# Side-chain substitutions in a minibinder against a DUF1801 domain-containing protein

## The site and the starting interface

The site posed a problem of mixed chemistry: a binder had to accommodate a largely acidic helical surface, an arginine nearby, and strands and loops in which nonpolar side chains lay among histidines and exposed backbone groups. The target was a DUF1801 domain-containing protein from a Flavobacteriales bacterium, and the starting design was a helical minibinder of 65 residues.

Target sequence: MSFTAQLNQLQTALRHTRARMLAPLDQRQLQLPTDPEVYVEDVLHYVMDEVGRDLRTMGHVLAEDMSFKDEVNHYPLYHLHLAGGDVLNLHFTGQYPETLFLTISKGFRRPEQFSDARMAHVTLGVNMDPNRLLLAILDGLNRFGH

Starting binder sequence: GPLTPERRARRERRGEKAIEKQLYALRLKLNQTGLSEERKARIEDAVLPILRERVARYLAAGEAR

Predicted structure:
Amino acid sequence: MSFTAQLNQLQTALRHTRARMLAPLDQRQLQLPTDPEVYVEDVLHYVMDEVGRDLRTMGHVLAEDMSFKDEVNHYPLYHLHLAGGDVLNLHFTGQYPETLFLTISKGFRRPEQFSDARMAHVTLGVNMDPNRLLLAILDGLNRFGH
Amino acid sequence: GPLTPERRARRERRGEKAIEKQLYALRLKLNQTGLSEERKARIEDAVLPILRERVARYLAAGEAR
Repeated sequence: MSFTAQLNQLQTALRHTRARMLAPLDQRQLQLPTDPEVYVEDVLHYVMDEVGRDLRTMGHVLAEDMSFKDEVNHYPLYHLHLAGGDVLNLHFTGQYPETLFLTISKGFRRPEQFSDARMAHVTLGVNMDPNRLLLAILDGLNRFGH
Repeated sequence: GPLTPERRARRERRGEKAIEKQLYALRLKLNQTGLSEERKARIEDAVLPILRERVARYLAAGEAR
């Protein structure tokens, strides 16, 4: 399967994850944490775990890179190992609750090497509930593919 | 803020999941090579302690003030 076809699979899987996770009534009741560490643990990792579960059924493996430390905000770096052998980096940065950024790049990279890689950069903004987060990841994958 | 026992347990489980997923991805890549089972095992043995050290640092950072 080509790299482009795999990117289409990722987008399809994320739309499925979004539909599964975000029943309309649940969206209205979501209260976002004020503590950045709680946001990362309860919102960001939760969303990424659900995404990874659906992607795994297609042979893609989403794994957190535990060697990356943002000691101020504790934001993670994820490596998405595609079934075809390519790796995408999903790097979250920013200052919760005011900002969150996502950078998507190709290749097995550490954050200090991202300047040398093809990238898609998405400003996530404020109030990044699971729905908005999934839409932002979809936007990033779409930008990266085009 | 200080870690509760529940938050500590969640962080430990996240570290375990990360190791599992990274090893699984490594196994898939090694299975696509022509390497012997002995060489694959040697690579896996070399990688595992690195992953464990990364998780240990992650957990220790969460305990810092």

All structures and effects described here were computed, and none was measured in a laboratory.

In the starting model, binder helix 1 ran across the site. Its Arg7, Arg10, Arg11 and Lys17 paired with acidic residues of the target, while its Lys21, Gln22, Tyr24 and Ala25 lay along the target's strands. Binder helix 2 rested against the target loop containing Met66. Each mutation was made in the binder, and each mutant was compared with the reference, meaning the best design up to that point.

## Helix 1 across the target's helices and strands

Arg14→Ala shortened a side chain that had lain against target His45, hydrogen-bonded to it and formed a salt bridge with target Glu64. With this mutation, affinity for the target was predicted to decrease. The mutant could not be placed reliably on the target, so its contacts were unknown. A methyl group probably could not cover the surface that arginine had reached, and the starting design remained the reference.

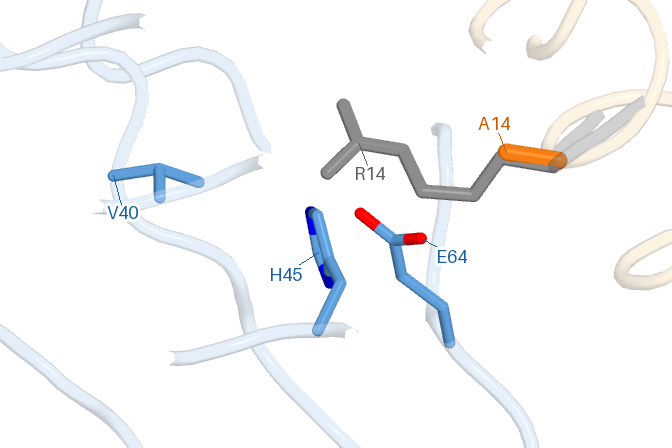
Arg14→Ala laid onto the reference pose near target Val40, His45 and Glu64, with the old side chain in gray, the new one in orange and target residues in blue. Each close-up shows one of several predicted models, with close polar atoms joined by dashes; a bond that most other predictions lack is treated as absent in the text.

Gln32→Met replaced an amide that had only grazed target Ala83. Under this mutation, the predicted affinity hardly moved. The methionine settled against target Gly84 and Gly85, and elsewhere binder Arg65 gained packing and a hydrogen bond with target His74. These additions may have been too peripheral to matter, and Gln32 was retained.

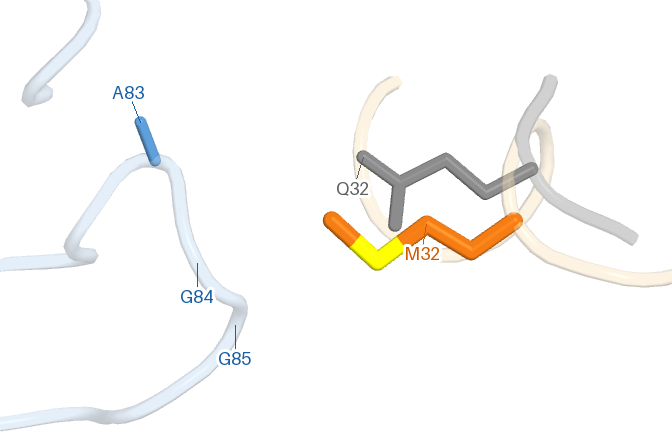
Gln32→Met beside target Ala83, Gly84 and Gly85.

Lys29→His exchanged a flexible, charged side chain in marginal contact with target His81, Gly85 and Val87 for an imidazole ring. The binder with this mutation was predicted to outbind the reference. His29 formed a hydrogen bond to target His81 and rested on target Gly85, although the salt bridge from binder Arg11 to target Glu41 disappeared. The compact ring probably held a polar group at a suitable distance while lying close to the glycine, which has no side chain to obstruct it. This mutant became the reference.

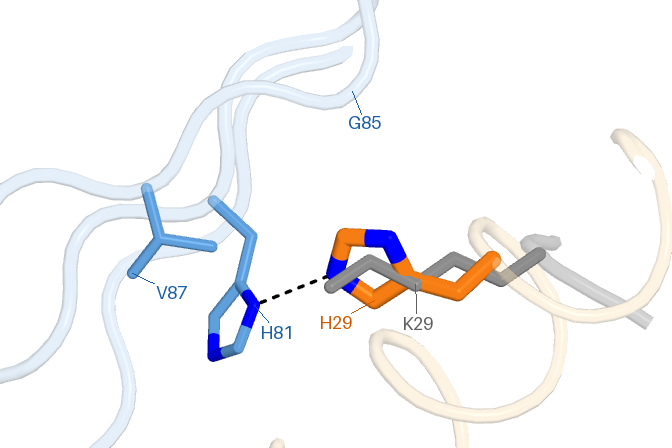
Lys29→His with target His81, Gly85 and Val87.

Ala25→Gln put a longer, polar side chain where a methyl group had nestled against target Val61 and His81. The computed result was that binding deteriorated sharply. No dependable model of the complex emerged. The earlier packing suggested that the helix approached the strands too closely here to admit a glutamine, and Ala25 was kept.

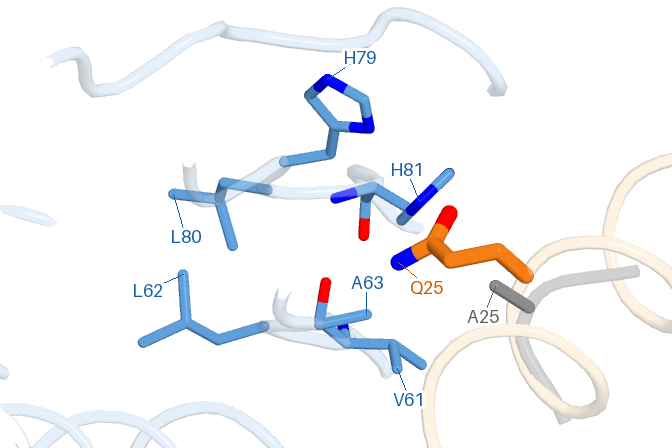
Ala25→Gln laid onto the reference pose among target Val61, Leu62, Ala63, His79, Leu80 and His81.

Leu28→Thr altered a residue that had lightly brushed target Gly59, Val61, His81, Leu82 and Ala83. Against the target, this mutant was predicted to perform worse than the reference. Its binding geometry was uncertain, so contacts could not explain the loss. Threonine is shorter, more polar and less favorable in a helix than leucine, and any of these differences could have contributed. Leu28 stayed.

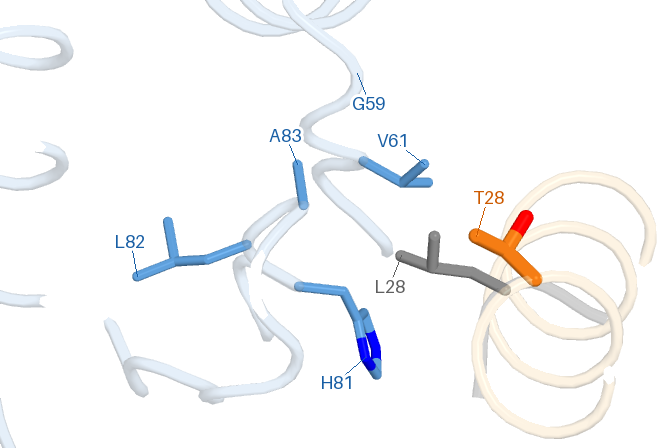
Leu28→Thr near target Gly59, Val61, His81, Leu82 and Ala83.

Lys21→Asp reversed the charge of a residue that, in the current reference, lay against target Ala63 and formed a salt bridge with target Asp49. With this reversal, affinity was predicted to increase greatly. Asp21 kept the Ala63 contact and paired instead with target Arg56. The position was thus within reach of target charges of either sign. A short carboxylate probably suited it better because it turned possible repulsion from the arginine into attraction, with little flexibility to lose on binding. The mutation was carried forward alongside His29.

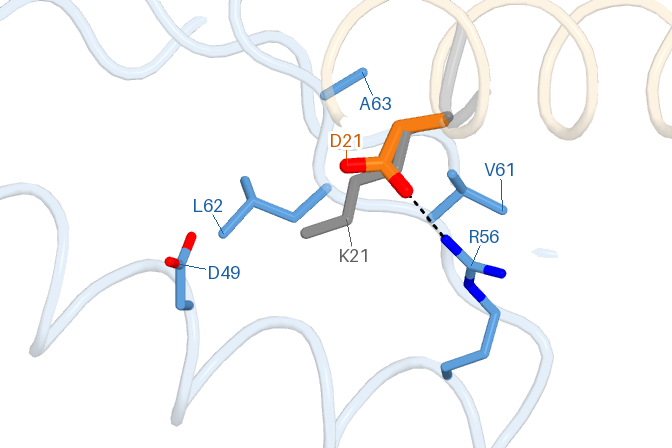
Lys21→Asp with target Asp49, Arg56, Val61, Leu62 and Ala63.

Gln22→Asn removed one methylene from a side chain that had hydrogen-bonded to the backbone of target Glu64. Under this mutation, the modelled affinity moved upward. Asn22 made the same backbone bond, while binder Arg14 lost its salt bridge to target Glu64, so the contacts did not account for the gain. One possibility was that the shorter amide cost less to hold in place. Asn22 joined Asp21 and His29 in the reference.

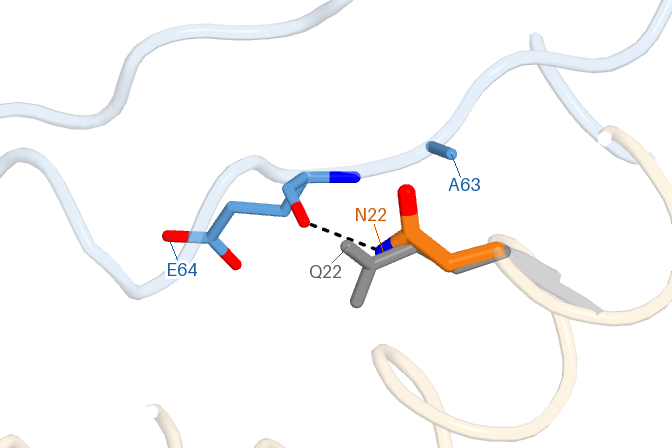
Gln22→Asn next to target Ala63 and Glu64.

## Helix 2 and the target's Met66 loop

Tyr58→Trp enlarged an aromatic residue that had leaned on target Met66 and Lys69. The binder with this mutation roughly matched the reference in predicted affinity. Trp58 retained the Met66 contact but not the one with Lys69. Binder Val55 also came against target Met66, and binder Arg11 regained its pairing with target Glu41. Either ring appeared adequate to cover the methionine, and Tyr58 was kept.

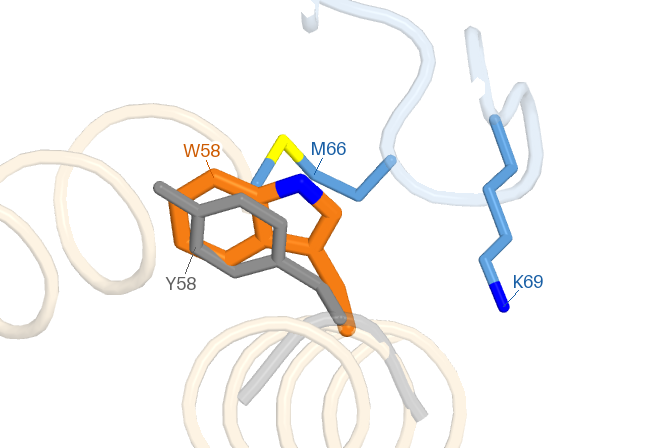
Tyr58→Trp beside target Met66 and Lys69.

Arg54→Ile removed the charge from a position in contact with target Met66 and Ser67. The prediction in this case was that binding held steady. Isoleucine touched the same residues, which suggested that the arginine had supplied mainly packing surface and that its charge mattered little. The reference was unchanged.

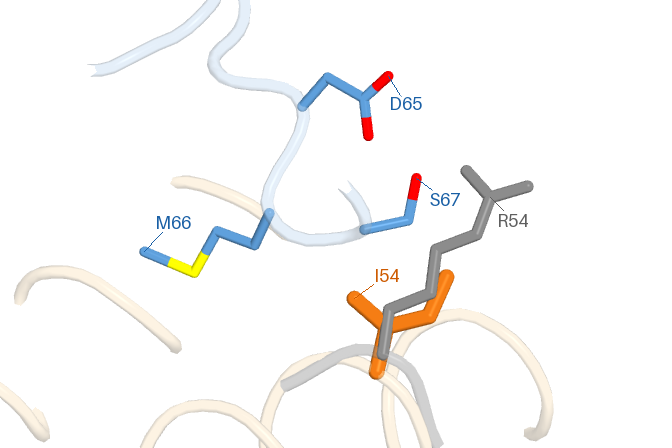
Arg54→Ile with target Asp65, Met66 and Ser67.

## Contacts of helix 1 and the binder's C-terminus

His29→Lys restored the original residue in place of the ring that hydrogen-bonded to target His81 and lay on target Gly85. Against the target, the reverted mutant performed worse than the reference in the computation. Lys29 reached the backbone of Gly85 with a hydrogen bond but made none to His81. Binder Leu28 also lost its packing against target His81 and Ala83, and binder Arg14 switched from target Asp49 to Glu64. Histidine therefore seemed to help seat this part of the helix, and it was retained.

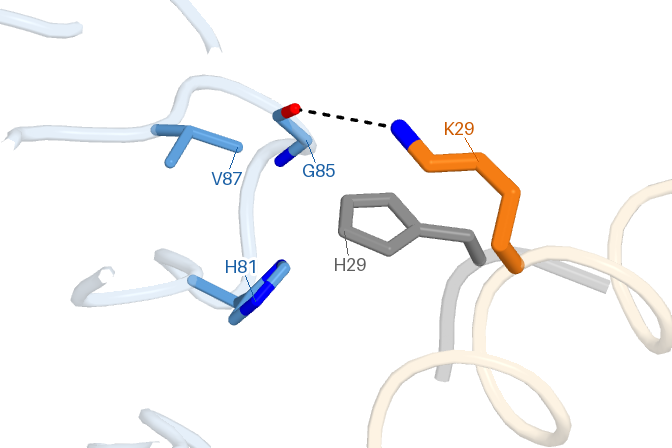
His29→Lys near target His81, Gly85 and Val87.

Arg65→Gln neutralized the binder's terminal side chain, which had rested against target Glu37 and formed a salt bridge with it. With this mutation, affinity was expected to stay about the same. Gln65 hydrogen-bonded to Glu37, while binder Arg14 gained a salt bridge with target Glu64 and binder Arg10 lost one with target Asp42. An ion pair at a presumably mobile chain end probably contributed little. The mutation was not adopted.

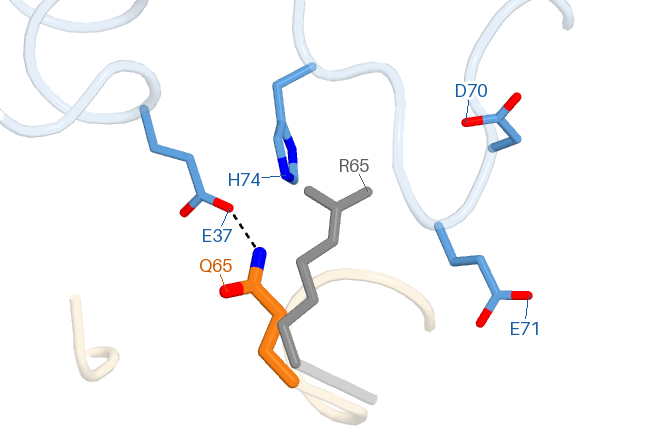
Arg65→Gln among target Glu37, Asp70, Glu71 and His74.

Arg10→Asn replaced a residue that had formed salt bridges with target Glu41 and Asp42. Under this mutation, the computed affinity did not move appreciably. Asn10 made no persistent contact with the target, and binder Arg7 also lost its pairing with target Glu41. Surface salt bridges compete with water and dissolved ions, which may explain why these were dispensable. The reference kept Arg10.

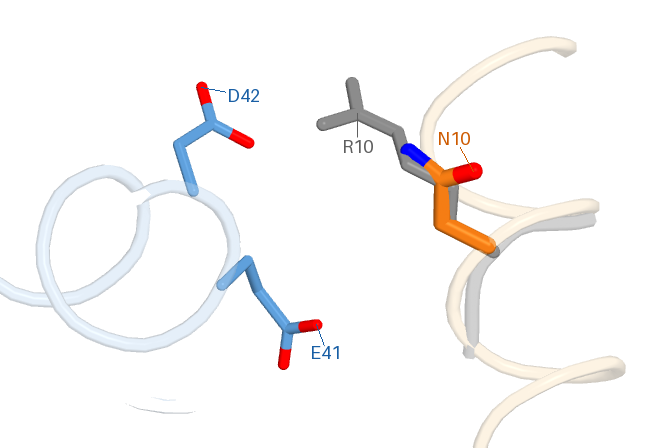
Arg10→Asn with target Glu41 and Asp42.

Ala25→Ser added a hydroxyl to the methyl group that sat against target Val61 and His81. The binder with this mutation was predicted to underperform the reference. Ser25 preserved both contacts and added a hydrogen bond to His81, and binder Arg14 gained a salt bridge with target Glu64, so the contacts alone did not explain the decline. Stripping water from the hydroxyl may have cost more than the new bond returned. Together with the glutamine result, this pointed to a need for a small, nonpolar residue, and Ala25 remained.

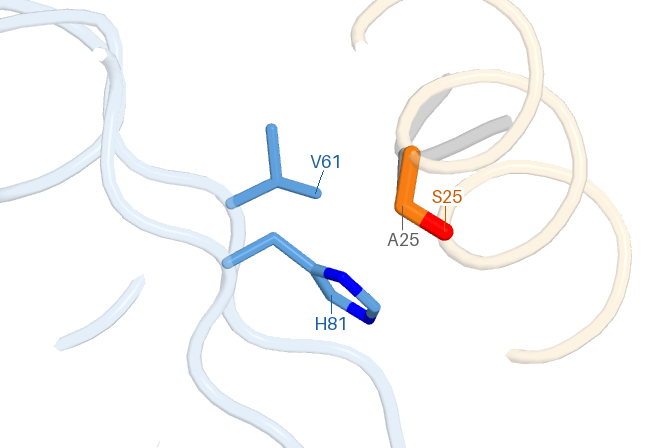
Ala25→Ser beside target Val61 and His81.

Arg14→Tyr substituted an aromatic ring for a side chain that, in this reference, lay against target His45 and Met66 and paired with target Asp49. Against the target, this mutant was predicted to perform on par with the reference. Tyr14 packed against target His45 and Glu64 and hydrogen-bonded to target Glu64 and Tyr78. Binder Lys17 took over the pairing with Asp49, and binder Arg11 replaced Arg10 at target Glu41. Given the loss with alanine, the position appeared to need a side chain large enough to reach His45, though not necessarily a charged one. Arg14 was left in place.

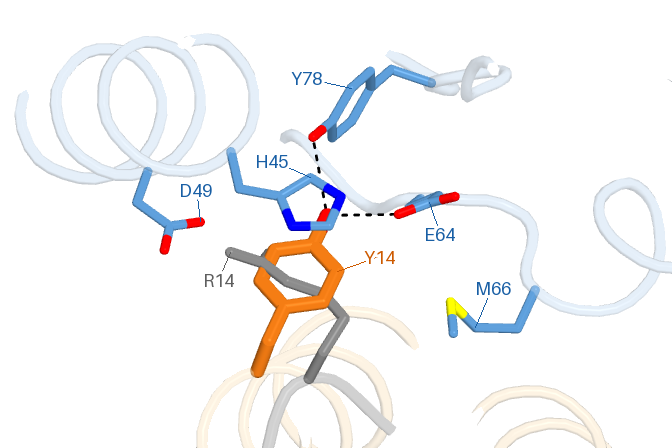
Arg14→Tyr with target His45, Asp49, Glu64, Met66 and Tyr78.

His29→Arg placed a long cation where the imidazole had bonded to target His81 and covered target Gly85. The modelled outcome was that binding deteriorated. Arg29 only skimmed target His81, Gly85 and Val87, and binder Leu28 again lost its hold on target His81 and Ala83. Salt bridges also shifted around binder Arg10, Arg11 and Arg14. The resemblance to the lysine mutant suggested that long, flexible cations could not reproduce the fit of the ring, and His29 stayed.

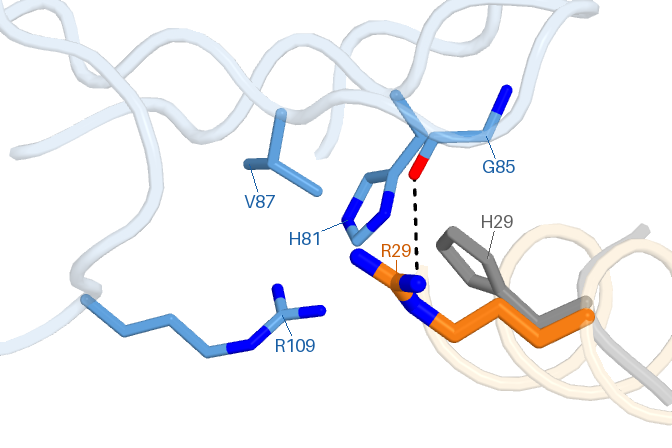
His29→Arg near target His81, Gly85, Val87 and Arg109.

Arg65→His shortened the terminal residue that had packed and paired with target Glu37. With this mutation, affinity was predicted to remain essentially unchanged. His65 made only glancing contact with Glu37, and binder Arg10 lost its salt bridge with target Asp42. As with glutamine, the result implied that the terminal ion pair added little. The reference kept Arg65.

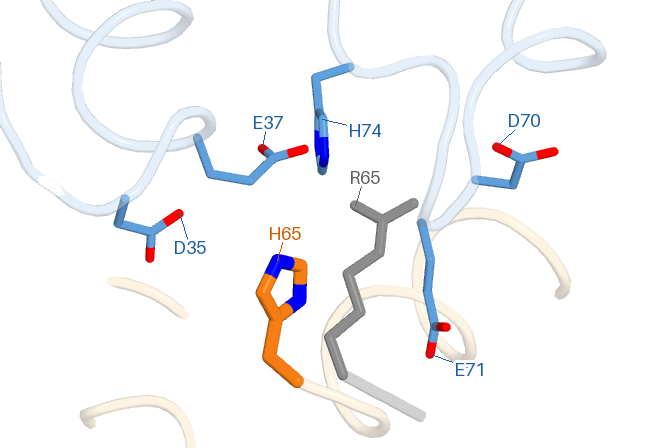
Arg65→His among target Asp35, Glu37, Asp70, Glu71 and His74.

Leu28→Trp introduced a bulky indole where leucine had come to rest against target His81 and Ala83. Under this mutation, the predicted affinity moved steeply downward. Trp28 lay on target Ala83 and Gly85 and no longer packed against His81. Binder Gln32 lost its hydrogen bond to the backbone of target Ala83, and binder Arg14 exchanged target Asp49 for Glu64. The ring was probably too large to sit where leucine had, disturbing the neighboring contacts. Since threonine had also fared poorly, a medium-sized aliphatic residue seemed the best fit, and Leu28 was retained.

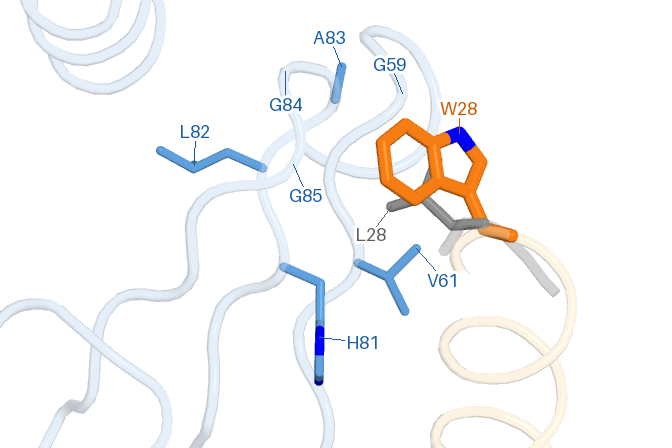
Leu28→Trp with target Gly59, Val61, His81, Leu82, Ala83, Gly84 and Gly85.

## The interface as a whole

The best design overall carried Lys21→Asp + Gln22→Asn + Lys29→His. It was predicted to bind far better than the starting design, and its interface was modelled with confidence.

Final binder sequence: GPLTPERRARRERRGEKAIEDNLYALRLHLNQTGLSEERKARIEDAVLPILRERVARYLAAGEAR

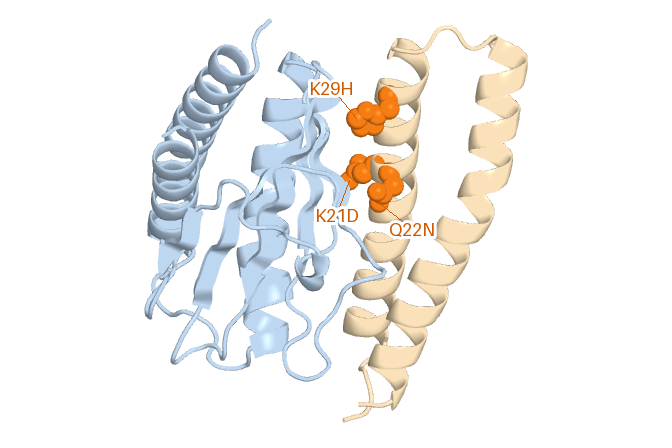
The whole final complex, with the target in pale blue, the binder in pale orange and the side chains that differ from the start as orange spheres.

The predictions favored a close fit between binder positions 21 to 29 and the target's strands and neighboring Arg56. The preferred residues were aspartate at 21 to pair with that arginine, asparagine at 22 to bond to the backbone of target Glu64, and alanine at 25 against target Val61 and His81. Leucine at 28 and histidine at 29 completed the fit around target His81, Ala83 and Gly85. Binder position 14 called for a large side chain against target His45, with arginine and tyrosine serving about equally. The tested replacements at binder positions 10, 32, 54, 58 and 65 made little difference, although those at 54 and 58 both preserved packing against target Met66.

The predictions disfavored truncation to alanine at binder position 14, lysine at 21, larger or polar residues at 25, a small polar or very bulky residue at 28, and long cations at 29. Overall, they favored matching side-chain size and chemistry along this stretch of helix 1 over adding contacts at the edges of the site.